Student: What stands out at this site on Maturase K from Rotaria?

Tutor: A leucine on one of its loops, which both helices of the starting minibinder touch. Every structure and binding outcome we discuss is computed, not measured.

Student: Here is the target: MLYAAASDKLRKSALTTVRHIEFCLASCNYGLDESAHIGKNLIPLLTSYTPYLQSLRLWRMDDFPWTSIRPKYETRYLYEALNRRWIKSLRTSQSIVEHVAVFQQDLSQLVNQLKEFVFLDIYGQIHRDKIEPYRSMVQMCFPNSRVHIEMTRFHLWI

And the starting binder: SFYMKIILDDKEAEILKKELINLIEEIENDPDVPGKDFPLDVFRSQLAALLKEMERRRRRGERQ

Structure prediction before any mutation:
């Protein structure tokens, strides 16, 4: 059927020669809901349009995960107060646990959905209290990988 | 602020330019692409960066 033959999005248009990409992503913690949650679209973009990607560099102004778990505020008149409360919560034990889980999910999507992917490089600011939790998660979930984590930089070789 | 840094030879750069132009047109004209502002912002920014790099290479070639 013509519909089936024409429906492959990768077949219509893709950047077939792109192996290495560098992105600057919006903050997951500041800005309006649309901006704060845009990072969840990263992997769909890469799998749809750069399926042969081998390395990715991300510039982040906050935590390493690119999928935001900040609540949607939907009404703008309370935004400043709600966001101040959210920013204060980022240092809590609960937030650390949640961000480790989100980062694990983000990394797993990247590694599993991009078949040729080998290297992730993130420049981003994290709290020092997240470094060991993130390292432990990476070592457990990707035991054959090589990882280097600092407060401002994350390297992962698959 | 979306920027893809791509290292290509001149032939690969011409191919990527054509692919980006075609991809941007397809996304702009396709009513079924959900959330198309994000991929459009990314690809338009990359095309602009690619054109600047190709012009930079052209200027270097003129000096030879």
């Amino acid at each position: 059927m013509l519909y089936a033959a024409a429906s492959d999005k990768l077949r219509k248009s893709a950047l077939t020669t792109v192996r290495h990409i560098e992105f600057c992503l919006a903050s997951c913690n500041y800005g309006l809901d649309e901006s704060a949650h845009i990072g969840k679209n990263l992997i769909p973009l890469l799998t749809s349009y750069t399926p042969y990607l081998q390395s990715l560099r991300l510039w982040r102004m906050d935590d390493f995960p690119w999928t935001s778990i900040r609540p949607k505020y939907e009404t703008r008149y309370l935004y400043e107060a709600l966001n101040r409360r959210w920013i204060k919560s980022l240092r809590t034990s609960q937030s650390i646990v949640e961000h480790v889980a989100v980062f694990q999910q983000d990394l797993s999507q990247l590694v599993n959905q991009l078949k040729e992917f080998v290297f992730l490089d993130i420049y981003g600011q994290i709290h020092r209290d997240k470094i060991e939790p993130y390292r432990s998660m990476v070592q457990m979930c990707f035991p054959n990988s090589r990882v280097h984590i600092e407060m401002t930089r994350f390297h992962l070789w698959i | 602020s979306f920027y893809m840094k791509i290292i290509l030879d001149d032939k690969e750069a011409e191919i990527l330019k054509k692919e980006l132009i075609n991809l941007i047109e397809e996304i702009e004209n396709d009513p079924d692409v959900p959330g198309k502002d994000f991929p459009l912002d990314v690809f338009r920014s990359q095309l602009a960066a690619l054109l600047k790099e190709m012009e930079r290479r052209r200027r270097r070639g003129e000096r030879q």

Tutor: That leucine is target L15. Around it gather binder E19, L20 and L23 from the first helix and F43 from the second. Binder F38 meets target helix residues I38, N41 and L45, while F2 and I6 reach target F23 and V18. We compare each variant with the baseline, the best design so far.

Student: Is complex formation favoured or disfavoured by P39A?

Tutor: Favoured, the prediction says, so it enters the baseline. In the binder's second helix, proline and alanine alike only graze target L45 and Y49, so contacts don't explain the gain. Alanine may simply suit the helix better.

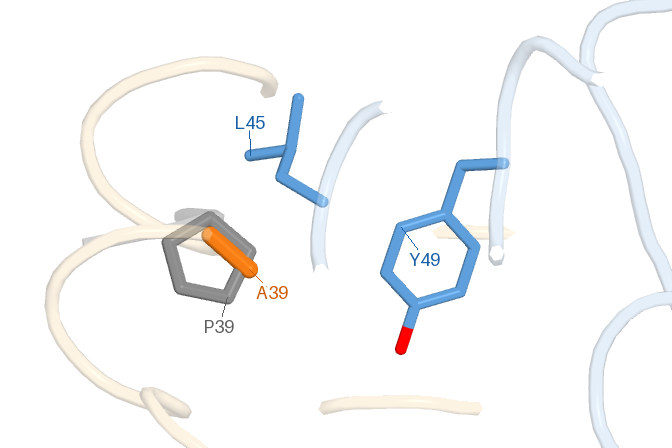
P39A beside target L45 and Y49, with the old side chain gray, the new one orange and target residues blue. The close-ups each come from a single predicted structure, whose polar contacts are dashed; only those that persist from model to model count as bonds in the text.

Student: Before I order I6H+V33Y, does it hurt binding?

Tutor: Yes, predicted binding suffers badly. Both are binder loop residues, I6 brushing target V18 and H20, and V33 brushing Y49. The variant has no reliable placement on the target. A polar histidine or a bulky tyrosine could be responsible, but we can't separate them.

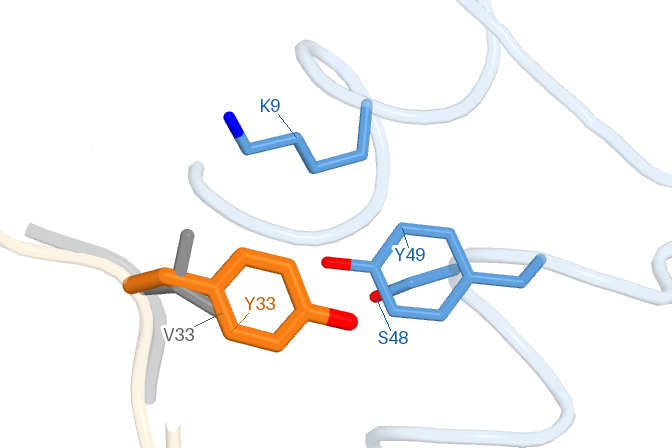
V33Y near target K9, S48 and Y49, with the variant laid onto the earlier design's pose.

Student: Can I order D32N without losing binding?

Tutor: Yes, binding is expected to hold steady. This binder loop position makes no lasting contact with the target as either residue, so its charge seems to matter little. The baseline keeps D32.

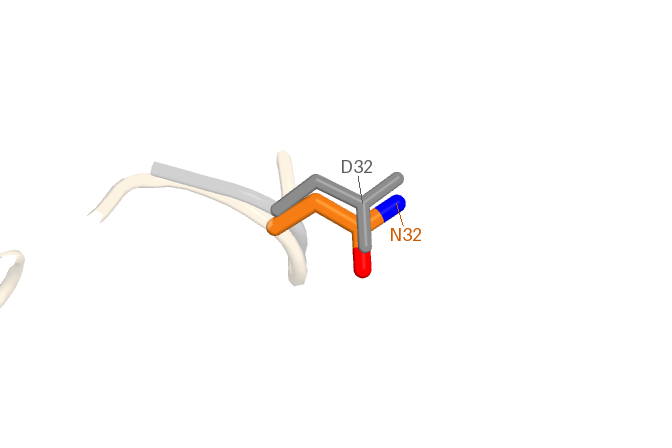
D32N, with no target residue close enough to draw.

Student: Would S1A+L16F bind better or worse than the baseline?

Tutor: Better, as modelled, and both substitutions carry forward. In the binder's first helix, L16 lay against target L15, and the broader phenylalanine covers V18 too. At the binder's tip, S1 skimmed target C24 and L25, whereas A1 forms a backbone hydrogen bond with A26. Binder Y3 also gains a backbone bond and close contact with target C24, and M4 settles against F23. Wider nonpolar cover and pairing with the target's strand could both help, so neither substitution gets sole credit.

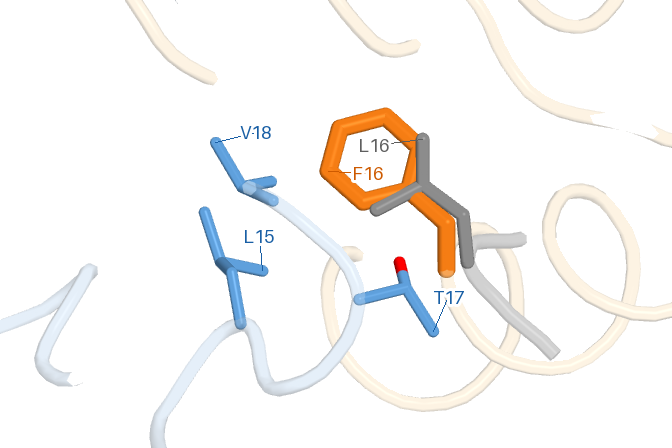
L16F with target L15, T17 and V18.

Student: Does E12S+L20W favour or disfavour the complex?

Tutor: It is strongly disfavoured in the prediction. In the binder's first helix, E12 rested on target T17 and L20 on L15, and now no dependable binding arrangement emerges. Tryptophan may crowd L15, or serine may be too short for T17. We keep the baseline.

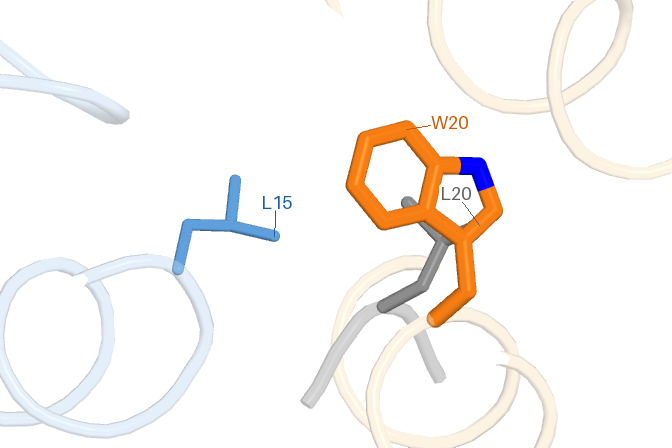
L20W next to target L15.

Student: Before R59A goes on the order sheet, does it cost any binding?

Tutor: No, it is computed to be essentially neutral. Position 59 lies late in the binder's second helix, where neither arginine nor alanine stays in touch with the target. R59 remains.

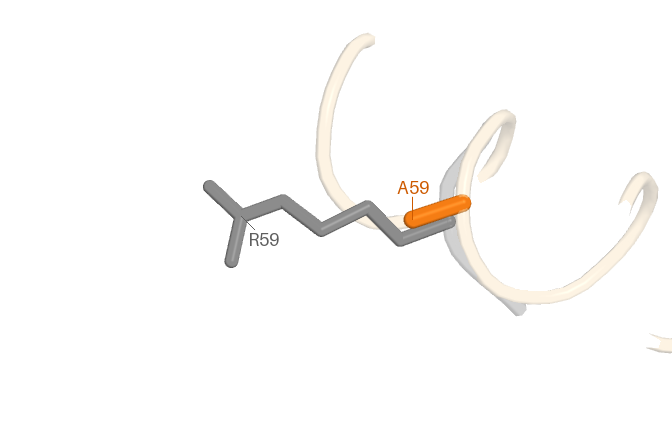
R59A, with no target residue near enough to show.

Student: Can I safely order I6L+E19N?

Tutor: No, predicted binding drops sharply. Binder I6 nestled against target V18 and I21, but leucine only grazes V18. Binder E19 lay along target L15 and T16, hydrogen bonding to T16, including its backbone. The shorter, neutral asparagine loses those bonds and just brushes L15. The binder's N-terminal segment shifts too, with A1 replacing Y3 as the backbone partner of target C24, and M4 leaving F23 for L15. Either substitution could drive the loss.

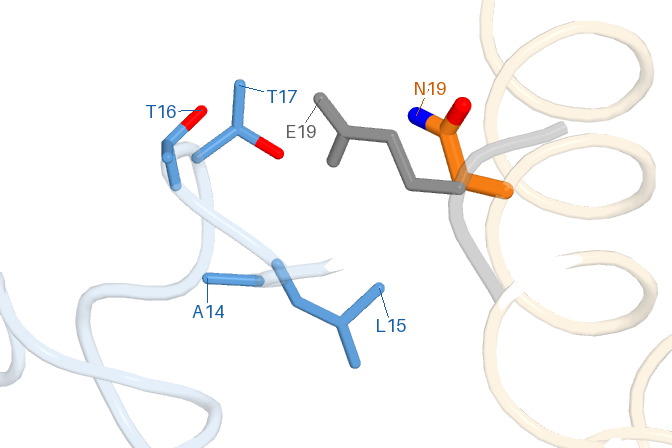
E19N beside target A14, L15, T16 and T17.

Student: Is I27V+V33T better or worse than the baseline?

Tutor: Neither; it is predicted to bind about the same, and we don't adopt it. Shortening binder I27, in the first helix, leaves only slight contact with target Y49, which loop residue 33 skims as either valine or threonine. Binder V42 also loses target F23. These contacts appear to have some slack.

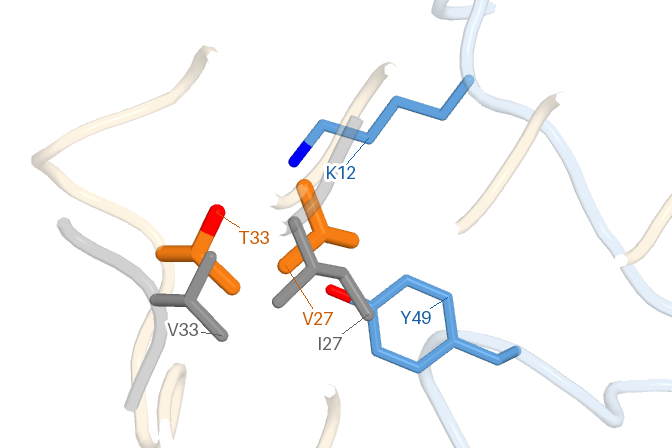
I27V+V33T near target K12 and Y49.

Student: Is complex formation favoured by D30Y+F38Y?

Tutor: No, the model disfavours it heavily and cannot place the binder with confidence. Binder loop residue D30 had no steady partner, while F38 sat among target F23, I38, N41 and L45. A hydroxyl could be costly in that mostly nonpolar pocket, though the tyrosine at 30 may also be to blame.

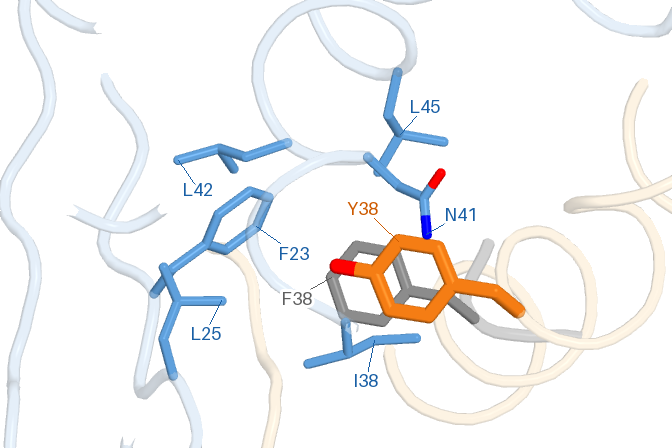
F38Y among target F23, L25, I38, N41, L42 and L45.

Student: Before I order A1W+E12Y, does binding suffer?

Tutor: No, the expected effect is about neutral, so the baseline stands. Binder W1 keeps the bond to target A26, which uses only backbone atoms. Y12 leans on target T17 as E12 did, suggesting that this contact needs no charge. Binder I7 adds a backbone bond to target H20, without evident benefit.

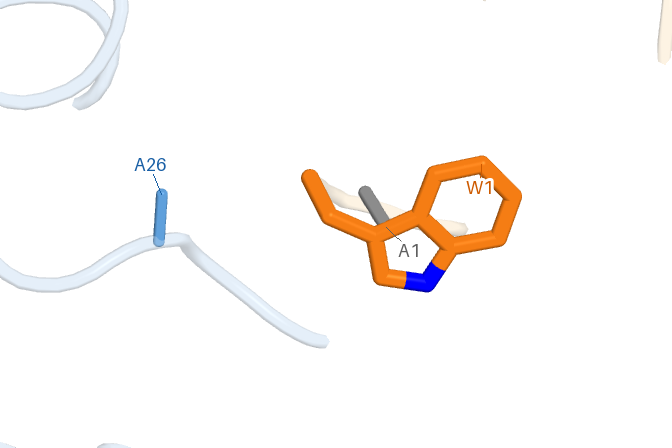
A1W beside target A26.

Student: Can I order F16I without worrying about binding?

Tutor: No, modelled binding drops. The binder's phenylalanine covered target L15 and V18, while isoleucine merely skims T17 and V18. Binder L8 and E12 also lose target T17, although E26 moves closer against S13. The smaller, branched side chain probably cannot span this patch, so F16 stays.

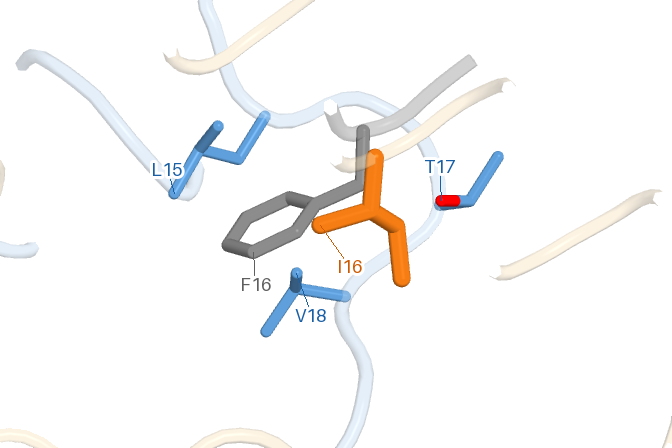
F16I with target L15, T17 and V18.

Student: Would F43L bind better or worse?

Tutor: Far worse, by the prediction. From the binder's second helix, F43 bridges target L15 on the loop to L45 and Y49 on the helix. Leucine keeps only a faint touch on L15, and binder L8 and E12 come away from target T17. Being hydrophobic seems insufficient without the ring's size and shape.

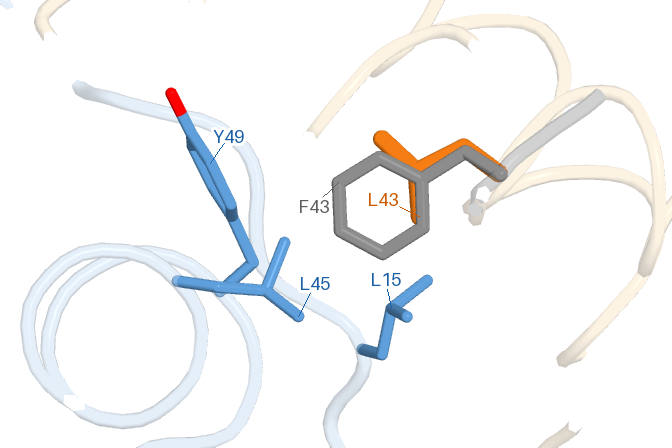
F43L facing target L15, L45 and Y49.

Student: And does F43W favour or disfavour the complex?

Tutor: It is predicted to favour it, and W43 joins the baseline. Tryptophan keeps phenylalanine's contacts with target L15, L45 and Y49 and extends to T50. The order of leucine, phenylalanine and tryptophan suggests that this space rewards a broad aromatic surface.

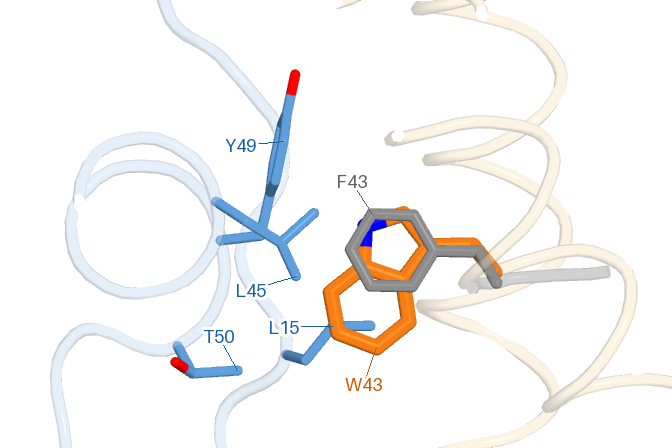
F43W facing target L15, L45, Y49 and T50.

Student: Before I add L20M to the order, does it hurt?

Tutor: Yes, computed binding is weaker, so L20 stays. Both binder side chains rest against target L15, and the contacts offer no explanation. Perhaps flexible methionine fits less snugly than leucine.

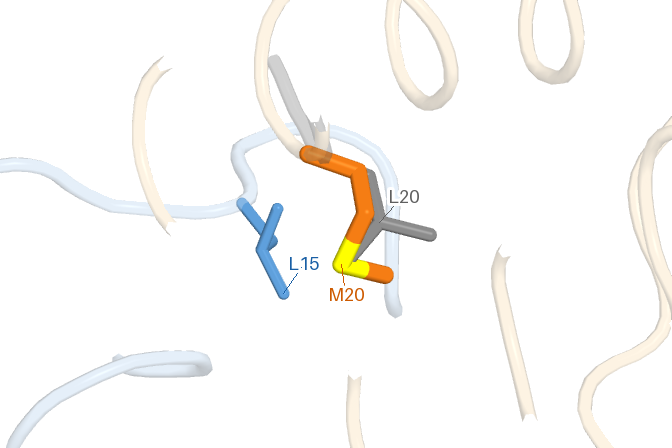
L20M next to target L15.

Student: Can I order E19Q and keep binding?

Tutor: No, binding is expected to fall steeply. Glutamine has about the length of the binder's glutamate, yet loses the hydrogen bonds to target T16 and only brushes L15 and T17. Binder A1 and Y3 lose their backbone bonds to target A26 and C24, and M4 leaves F23 for V18. A new salt bridge from binder K5 to target E22 doesn't compensate. Since asparagine also lost the T16 bonds, I infer that this loop needs the carboxylate, a strong hydrogen bond acceptor.

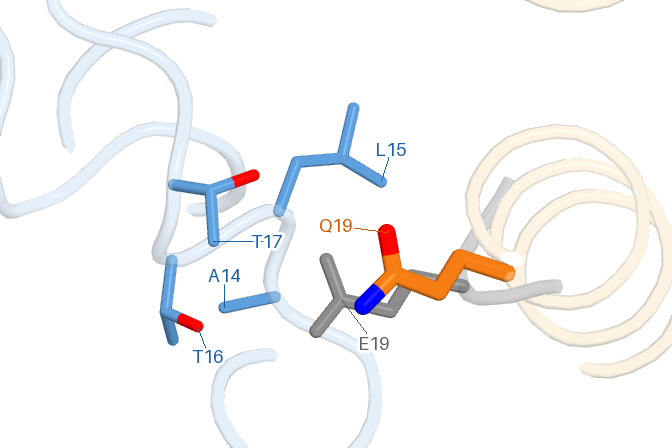
E19Q beside target A14, L15, T16 and T17.

Student: Would Y3K bind better or worse than the baseline?

Tutor: About the same, as predicted, so Y3 remains. In the binder's short strand, lysine gives up tyrosine's snug contact with target C24 but preserves the backbone hydrogen bond. The backbone pairing appears to matter more than the side chain.

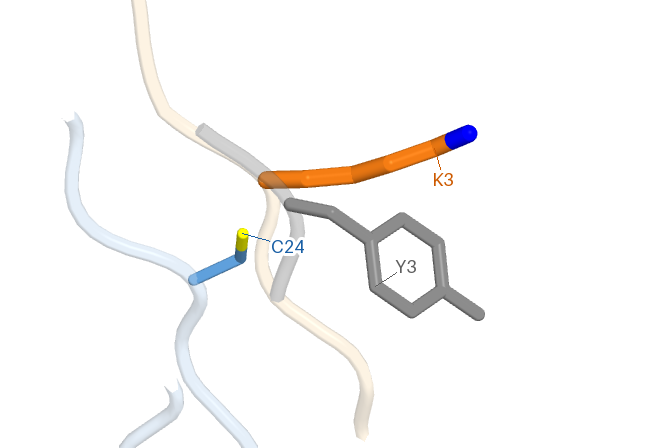
Y3K beside target C24.

Student: Which design comes out best overall?

Tutor: The one carrying S1A+L16F+P39A+F43W. It is predicted to bind far better than the start, with a confidently modelled interface: AFYMKIILDDKEAEIFKKELINLIEEIENDPDVPGKDFALDVWRSQLAALLKEMERRRRRGERQ

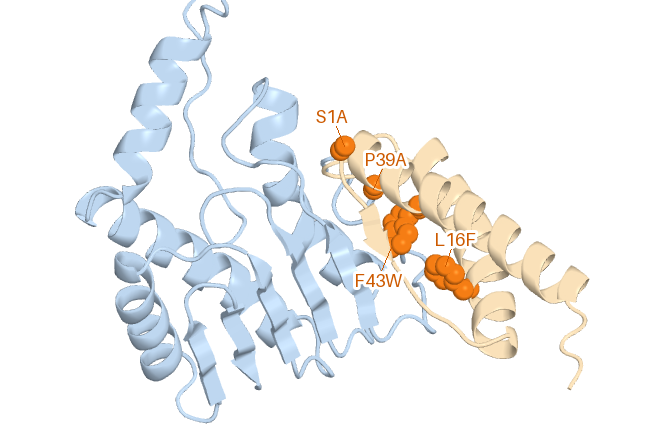
The final complex, with the target pale blue, the binder pale orange and side chains that differ from the start as orange spheres.

Student: So what does this target want from a binder?

Tutor: The predictions favour nonpolar cover around target L15, supplied by phenylalanine at binder 16, leucine at 20 and a large aromatic at 43, where tryptophan does best and also reaches target L45, Y49 and T50. They favour glutamate at binder 19 to hydrogen bond with target T16, and alanine over proline at 39.

The best design also pairs its N-terminal backbone with target E22, C24 and A26, and places I6 against target V18 and I21 and F38 against the target's helix. Keeping those two side chains is prudent, though each was changed only alongside another. Binder positions 1, 3, 12, 27, 32, 33 and 59 tolerate at least one alternative.

What the predictions advise against is replacing the carboxylate at 19 with an amide, trading the rings at 16 or 43 for smaller aliphatic side chains, or putting methionine at 20.